# Substitutions in a minibinder against a Streptomyces NTF2 family protein

The target was a nuclear transport factor 2 (NTF2) family protein from Streptomyces.

Target sequence: MSRFADTPPDRFLEDFYASFHEEALSCDADGGDVGAVVDRYFSPGFVQISDGIVIDREKLIAHLRPVRKMVESGHYEVLEALADGDRLAARMVIRAVTRKGRKIDTEVHLFGTVDDQGRFRRLDQITRTLGDAQGSP

Starting binder: LSPRERLRRLMERHPSVSARLGGAYGNIVSQEAFEKNLEEVSEEELEEDIEEFFEESPEFTEEDREEIREVVREANRAAKRRR

This is the structural model for those sequences.
């Protein structure tokens, strides 16, 4: 059974990031449960490469701690997504406002693989920071 | 090593630095976004952001903290020189 036969890849990604972000933000503020959140969304042995920067599970946990306190607002917008078996490719925009009120919009192109539980085993990402004149596509 | 290469190596070891200091949000890490934010932030604001980061990330040794301060400050100066 294809994972994306019943849930199209763009819907999968929208649901994934909405749930992941909400759970990461609602973790115990003293950091007790961030690892549990990561394990619900990312496979054992997960590796991510973002613009050539390698991030494993331990580094992702450390990355998420400051995000919980720093995001004034933000959301993920999937512009297009394709899937073949357990593989996924997508183009997304992340629109965020920092605590200083600065708007930072980032376009993300990703390829990933997903395990049979819907967790990412691998993510490869390339990003581009969008300018102030850049609107939603 | 150049300031840009030092920053990249720092981000490879400690990607959470870019998350707090303006590089990316969620699980997205971008050196370009980090450098753009470093270009705009004042020195005073940067120092406040660094100290808040360490308060939220108690796992760093004092050696790591000194490296992070040195590398991020140099990247801030380098980003402003490129303007």
């Amino acid at each position: 059974m294809s994972r994306f036969a019943d849930t199209p890849p763009d819907r999968f990604l929208e649901d994934f990031y909405a749930s992941f972000h909400e759970e990461a933000l609602s973790c115990d503020a003293d950091g007790g449960d961030v690892g549990a959140v990561v394990d619900r969304y990312f496979s054992p042995g997960f590796v991510q490469i973002s613009d050539g920067i390698v991030i494993d599970r331990e580094k992702l946990i450390a990355h998420l701690r400051p995000v919980r306190k720093m995001v004034e607002s933000g959301h993920y917008e999937v512009l297009e997504a394709l899937a073949d078996g357990d593989r996924l490719a997508a183009r997304m925009v992340i629109r965020a406002v920092t605590r200083k009120g600065r708007k930072i919009d980032t376009e993300v192109h990703l390829f990933g693989t997903v395990d049979d539980q819907g967790r990412f085993r691998r993510l490869d990402q390339i990003t581009r920071t969008l300018g102030d004149a850049q609107g939603s596509p | 090593l150049s300031p840009r290469e030092r920053l990249r190596r720092l981000m490879e070891r400690h990607p959470s630095v870019s998350a707090r200091l303006g590089g990316a949000y969620g699980n997205i890490v971008s050196q370009e976004a980090f450098e753009k934010n470093l270009e705009e932030v004042s020195e005073e604001e940067l120092e406040e952001d660094i100290e808040e980061f360490f308060e939220e990330s108690p796992e760093f040794t004092e050696e790591d903290r000194e490296e992070i301060r040195e590398v991020v400050r140099e990247a801030n100066r380098a980003a402003k020189r490129r303007r």

Every structure and outcome here was computed, by comparing predicted interfaces, and none was measured.

## 1. S30Q

The starting binder served as the baseline. Its loop residue S30 lay against target T127 and hydrogen-bonded to it. With glutamine there, the design ranked worse.

Q30 hydrogen-bonded to target T127 and T129, but binder N27 lost contact with target F20. The longer side chain may have gained its bonds at the expense of the loop's fit.

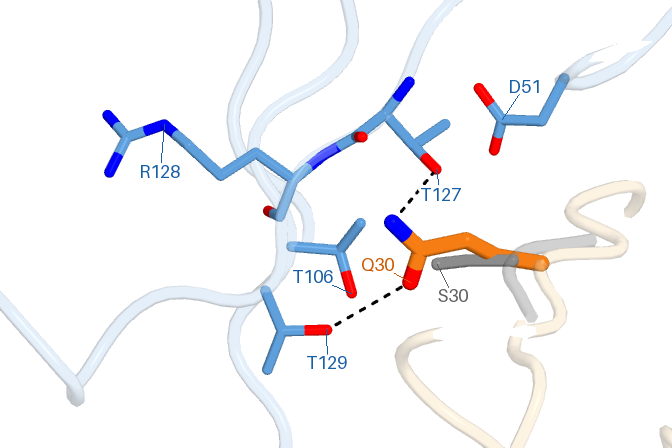
S30Q beside target T127 and T129, with the old side chain in gray, the new one in orange and target residues in blue. Dashes in these pictures mark polar contacts in a single prediction; the text follows the consensus of the predictions, so the two can differ.

## 2. S16Y+E32P

Binder S16, in helix 2, touched target P66, and E32, in helix 3, touched target T129. The pair of substitutions was predicted to be neutral and was not kept.

Y16 met target A62 instead, and P32 met target R128. Binder Y25 and N37 each gained a contact, while I28 lost target V108. These exchanges seem to have roughly balanced.

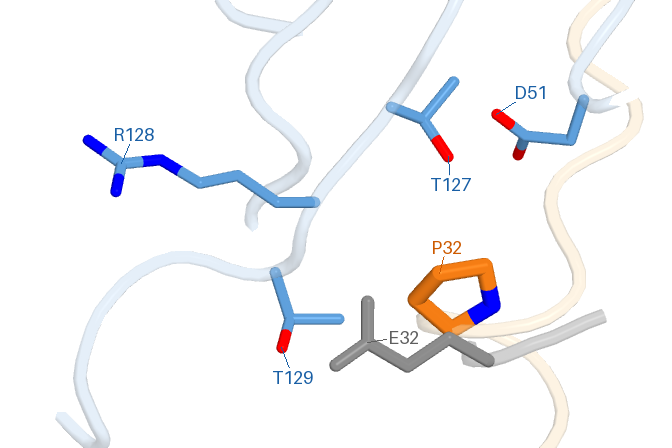
E32P with target T127, R128 and T129.

## 3. M11L+N27I

Binder M11, in helix 1, rested on target I53. Loop residue N27 touched target F20 and hydrogen-bonded to target Q48 through both backbone and side chain. The design ranked about level with the baseline, which stayed in place.

L11 only grazed I53. I27 kept the backbone bond and nestled among target Y17, F20, F42, Q48 and L60. This added hydrophobic packing may have offset the lost side-chain bond and the looser contact of helix 1.

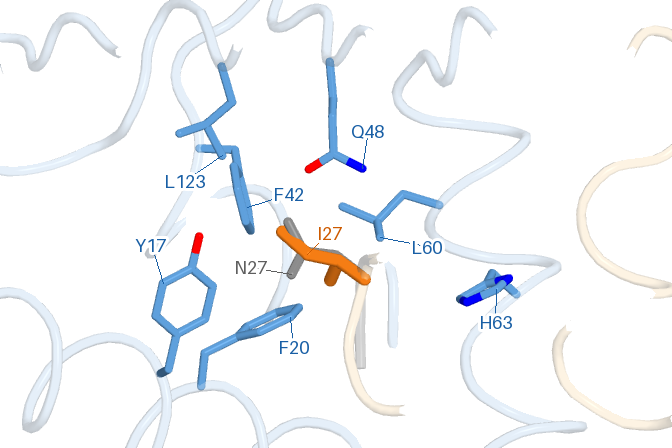
N27I among target Y17, F20, F42, Q48 and L60.

## 4. K36G+E56S

Binder K36, in helix 3, lay against target T129, and E56, in helix 4, against target K69. Together the substitutions were predicted to impair binding severely.

The complex could not be modelled reliably, so no new contacts could be assigned. Glycine tends to destabilize helices, and serine removed a negative charge near a target lysine. Either could have contributed.

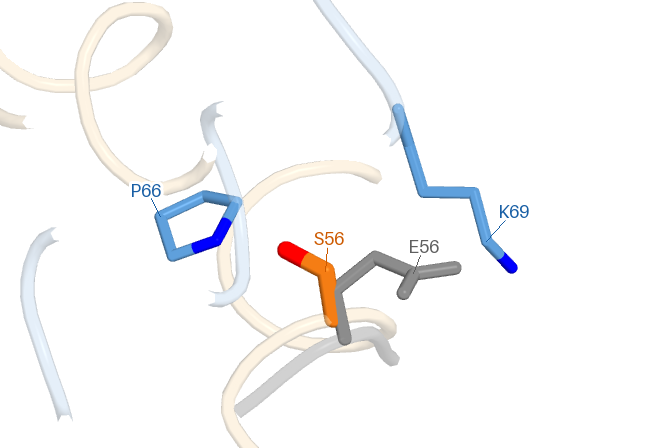
E56S laid onto the baseline pose, near target P66 and K69.

## 5. Y25L

Binder loop residue Y25 contacted target V71 and A96. Leucine was computed to make little difference, and the baseline kept its tyrosine.

L25 retained both contacts and added target H21, G74, Y76 and I94. This largely hydrophobic pocket apparently accepted an aliphatic side chain as readily as an aromatic one, though the extra neighbors brought no clear gain.

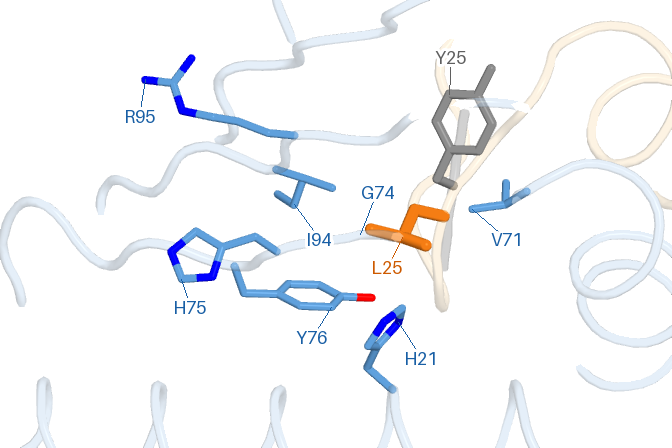
Y25L with target H21, V71, G74, Y76 and I94.

## 6. P15D

Binder P15, near the start of helix 2, sat against target K59. Aspartate was predicted to be strongly deleterious.

No dependable binding arrangement emerged, although an acid beside a lysine might have seemed attractive. Proline may have been needed both to restrain the backbone and to present a compact nonpolar surface.

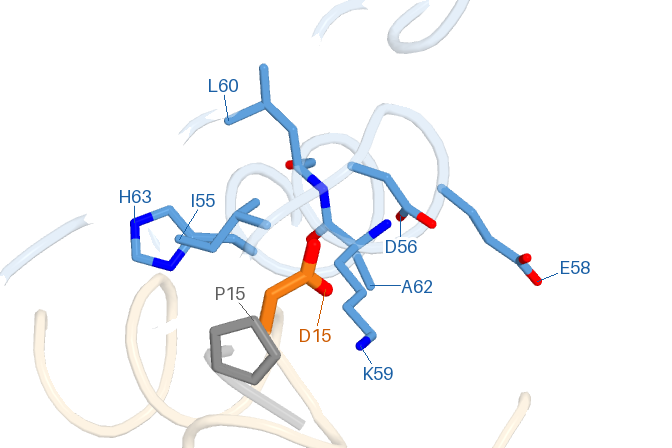
P15D laid onto the baseline pose, near target I55, K59 and H63.

## 7. E52Q

Binder E52, in helix 4, had no persistent contact with the target. Exchanging its acid for an amide left the ranking essentially unchanged, and the substitution was set aside.

Q52 made no lasting contact either, which probably explains the indifference to charge.

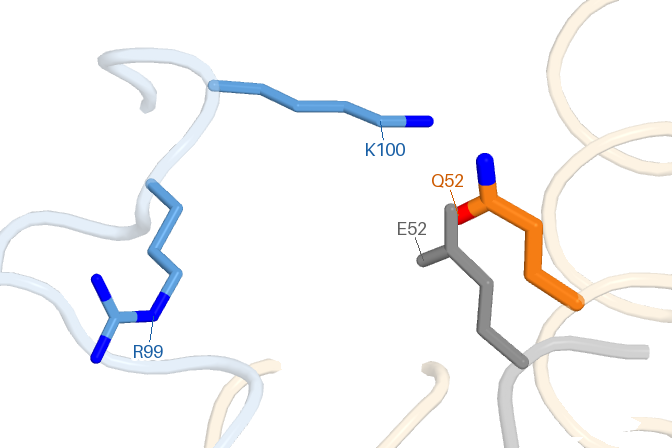
E52Q with target R99 and K100.

## 8. E12R+R20D

In helix 1, binder E12 touched target I53 and hydrogen-bonded through its backbone to target K59. In helix 2, R20 leaned on target P66. Reversing both charges was computed to be highly unfavorable.

The binder's placement became too uncertain to interpret. Arginine might have been repelled by K59, and aspartate is a poor helix former, but the two effects could not be separated.

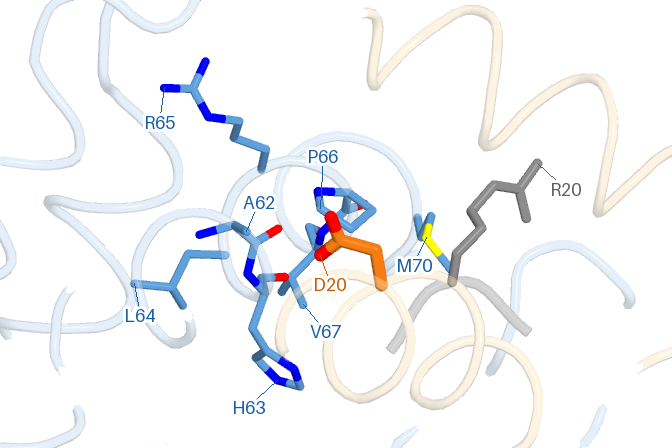
R20D laid onto the baseline pose, near target P66, V67 and M70.

## 9. E48D

Binder E48, in helix 4, made only glancing contact with target K100. The shorter acid was predicted to be neutral and was not adopted.

D48 had no consistent target partner. Losing so marginal a contact evidently cost little.

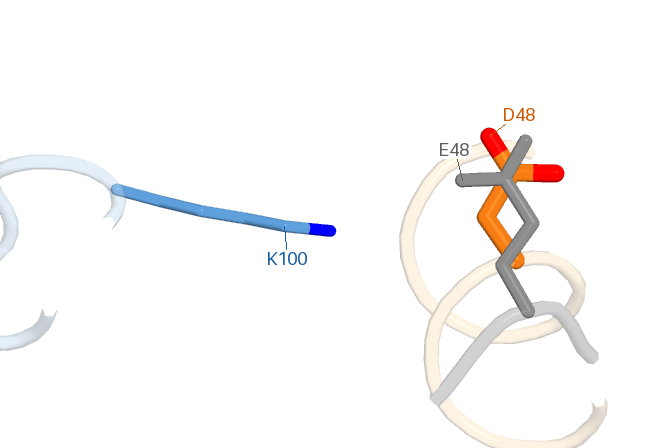
E48D with target K100.

## 10. R20L+N27D

Binder R20 lay against target P66, while N27 touched target F20 and hydrogen-bonded to target Q48. This design ranked far better and became the baseline.

L20 only brushed target M70. D27 kept the backbone bond to Q48 and gained a hydrogen bond to target Q125. Elsewhere, binder P15 reached target I53, E48 formed a salt bridge with target K100, and D49 also met K100. Binder E12, S16 and A19 each lost a contact.

Aspartate may have anchored the loop through its new polar partner, and removing arginine may have eased the approach to a target helix rich in basic residues. Neither substitution was tested alone, so the gain belonged to the pair.

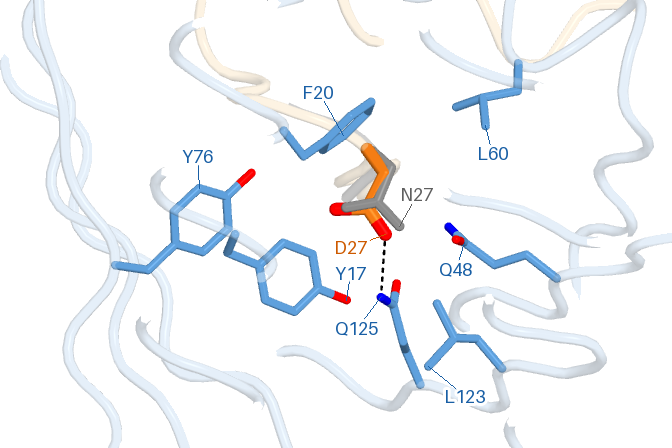
N27D with target Y17, F20, Q48 and Q125.

## 11. E48Q

In the new baseline, binder E48 formed a salt bridge with target K100. Glutamine had no appreciable predicted effect on binding, and glutamate was retained.

Q48 hardly reached K100, and binder D49 lost its contact with that lysine. The salt bridge appeared dispensable, perhaps because water competes effectively for exposed charges.

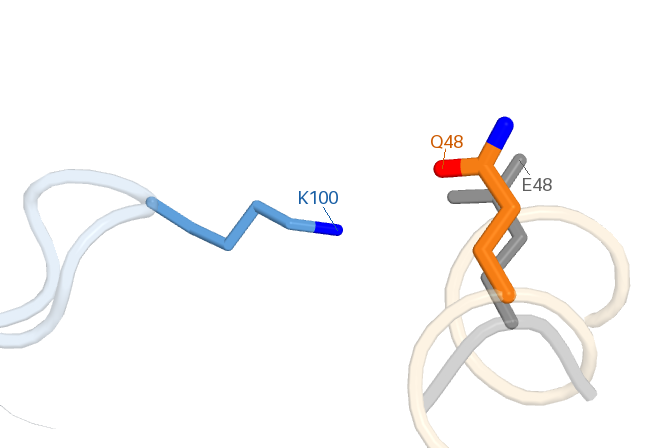
E48Q with target K100.

## 12. M11Y+G26S

Binder M11 only skimmed target I53, while loop residue G26 hydrogen-bonded through its backbone to target H63. The combination was predicted to impair binding.

Y11 settled against I53 and S26 touched target Y17, but the bond from position 26 to H63 disappeared. Binder I28 and V29 also lost H63, and S30 lost its bond to target T127. The loop may have depended on a conformation that glycine adopts most easily, although M11Y could have shared the blame.

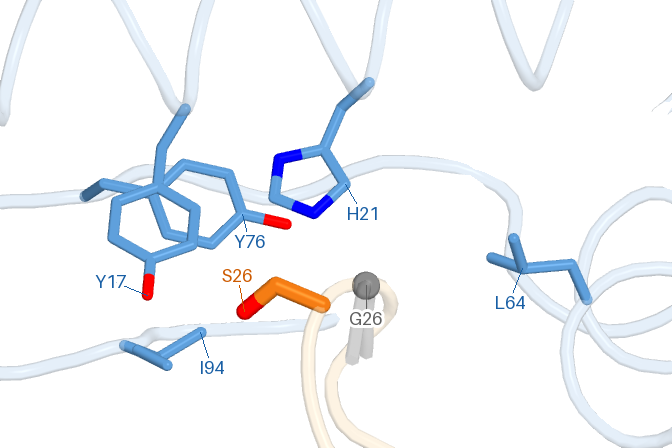
G26S with target Y17, H21, L64 and Y76.

## 13. G22F+E45D

Binder loop residue G22 lightly touched target M70, V71, T98 and I104. E45, in helix 4, was in loose contact with target K100 and R102. The design ranked far below the baseline.

F22 lay against I104, and D45 formed a salt bridge and a backbone hydrogen bond with K100. However, the loop's backbone bonds were reshuffled: binder G26 lost target H63 and D27 lost target Q48, while Y25, D27 and I28 found new partners. Binder R8 also lost its bond to target D51. The bulky ring may have displaced the loop, but its effect was not isolated.

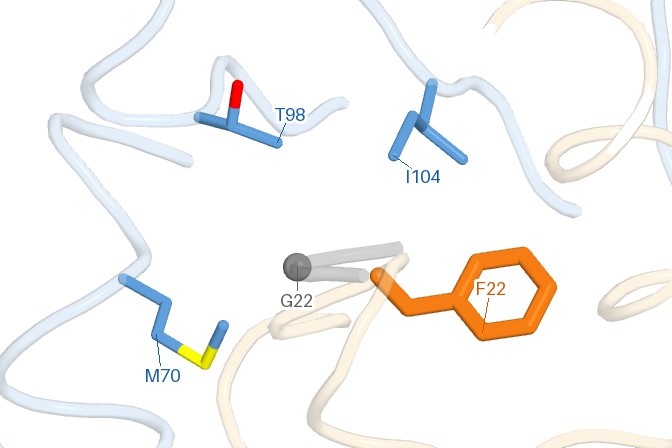
G22F with target M70, T98 and I104.

## 14. P15M

By this stage, binder P15 contacted target I53, I55 and K59. Methionine was computed to be very unfavorable.

M15 kept all these neighbors and added target H63. Yet binder R8 lost its bond to target D51, I28 lost its backbone bond to H63, and V29 lost I55. A long, flexible side chain probably disturbed the surrounding fit. Together with P15D, this suggested that proline's shape and rigidity mattered more than hydrophobicity alone.

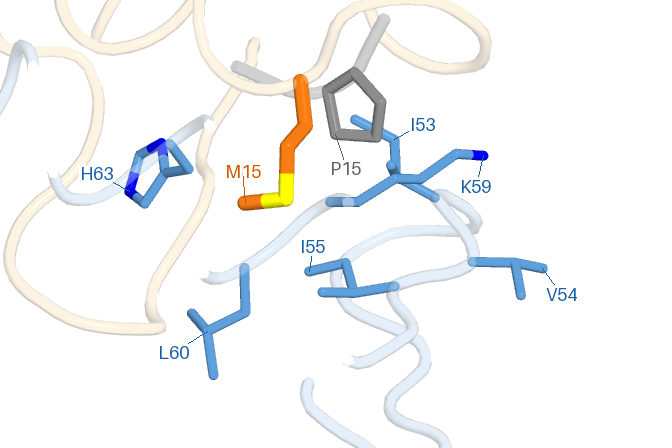
P15M with target I53, I55, K59 and H63.

## 15. P15K+I28H

Binder P15 rested on target I53, I55 and K59. Loop residue I28 contacted target I94 and V108, and its backbone hydrogen-bonded to target H63. The predicted effect on binding was strongly deleterious.

K15 lost I55 and brought a positive charge next to K59. H28 gave up isoleucine's contacts, only grazing target S50, I55 and H63. Binder R8, S16 and V29 lost contacts too. Since other replacements of P15 had fared as badly alone, the cost of histidine remained uncertain.

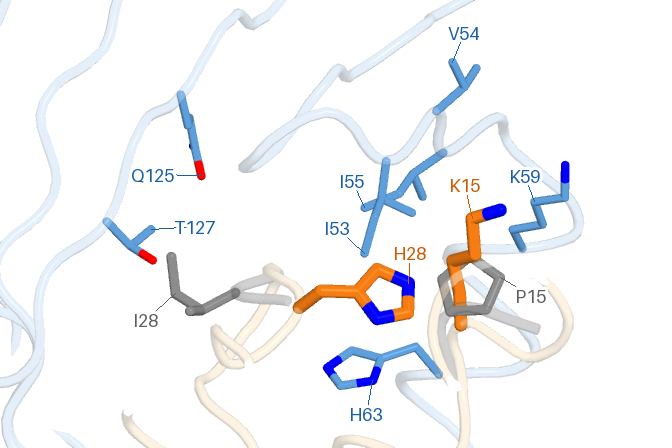
P15K and I28H with target I53, I55, K59 and H63.

## 16. Y25L

This substitution was revisited with L20 and D27 present. Binder Y25 now contacted target H21, V71, G74, Y76, I94 and A96, and hydrogen-bonded to the backbone of G74. Leucine was predicted to improve binding, and the design became the baseline.

L25 gave up the hydrogen bond, kept the other contacts and added target H75. The smaller side chain may have fitted more comfortably once the loop carried D27. The contacts did not fully explain why a previously neutral substitution now helped, but its value depended on the rest of the binder.

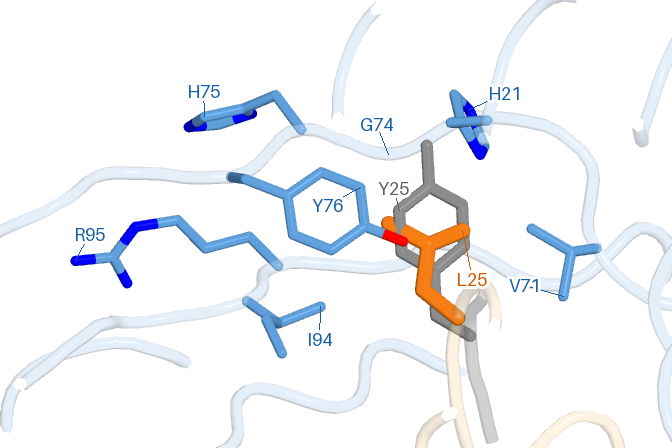
Y25L with target H21, V71, G74, H75, Y76 and I94.

## 17. D27F

Binder D27 hydrogen-bonded to target Y17 and Q125, and through its backbone to target Q48. With phenylalanine, the design ranked far worse.

F27 kept the backbone bond and joined the aromatic rings of target Y17, F20 and Y76, but could form neither side-chain hydrogen bond. Binder V29 lost target H63, while S18, V29 and D49 gained contacts. Isoleucine had been tolerated in place of asparagine, so nonpolar character was not excluded here. More likely, aspartate's bonds were worth more than the added packing, or the ring was too large.

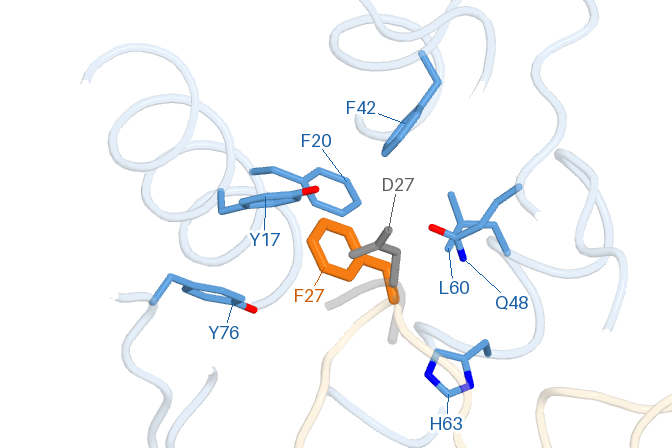
D27F among target Y17, F20, Q48 and Y76.

## What this target wants from a binder

The best design carried R20L+Y25L+N27D. It ranked far better than the starting binder, and its interface was predicted with confidence.

Final binder: LSPRERLRRLMERHPSVSALLGGALGDIVSQEAFEKNLEEVSEEELEEDIEEFFEESPEFTEEDREEIREVVREANRAAKRRR

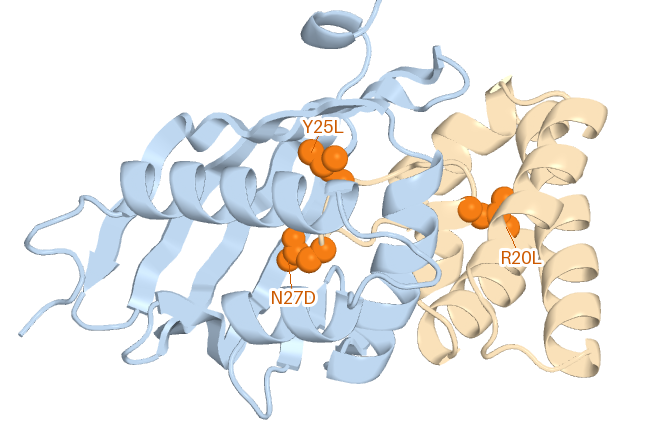
The whole final complex, with the target in pale blue, the binder in pale orange and the side chains that differ from the start as orange spheres.

The predictions placed much of the recognition in binder loop residues 25 to 30. They favored leucine at 25, in the pocket formed by target V71, Y76, I94 and A96. They also favored aspartate at 27, bonded to target Y17 and Q125, which arrived together with leucine at 20. Binder G26 and I28 held target H63 through their backbones, I28 and V29 covered target I94 and I55 respectively, and the small S30 bonded to target T127.

Outside the loop, the predictions clearly favored proline at binder position 15, against target I53, I55 and K59. Helix 3 met target T129, and the acids of helix 4 faced target R68, K100 and R102, although the individual substitutions at binder positions 48 and 52 made little difference.

The predictions argued against replacing binder P15, lengthening S30 to glutamine or placing phenylalanine at 27. Less certainly, because these were changed only in pairs, they favored keeping glycine at 22 and 26, along with E12, I28, K36, E45 and E56. Added contacts repeatedly failed to help when the loop lost its existing hold on the target.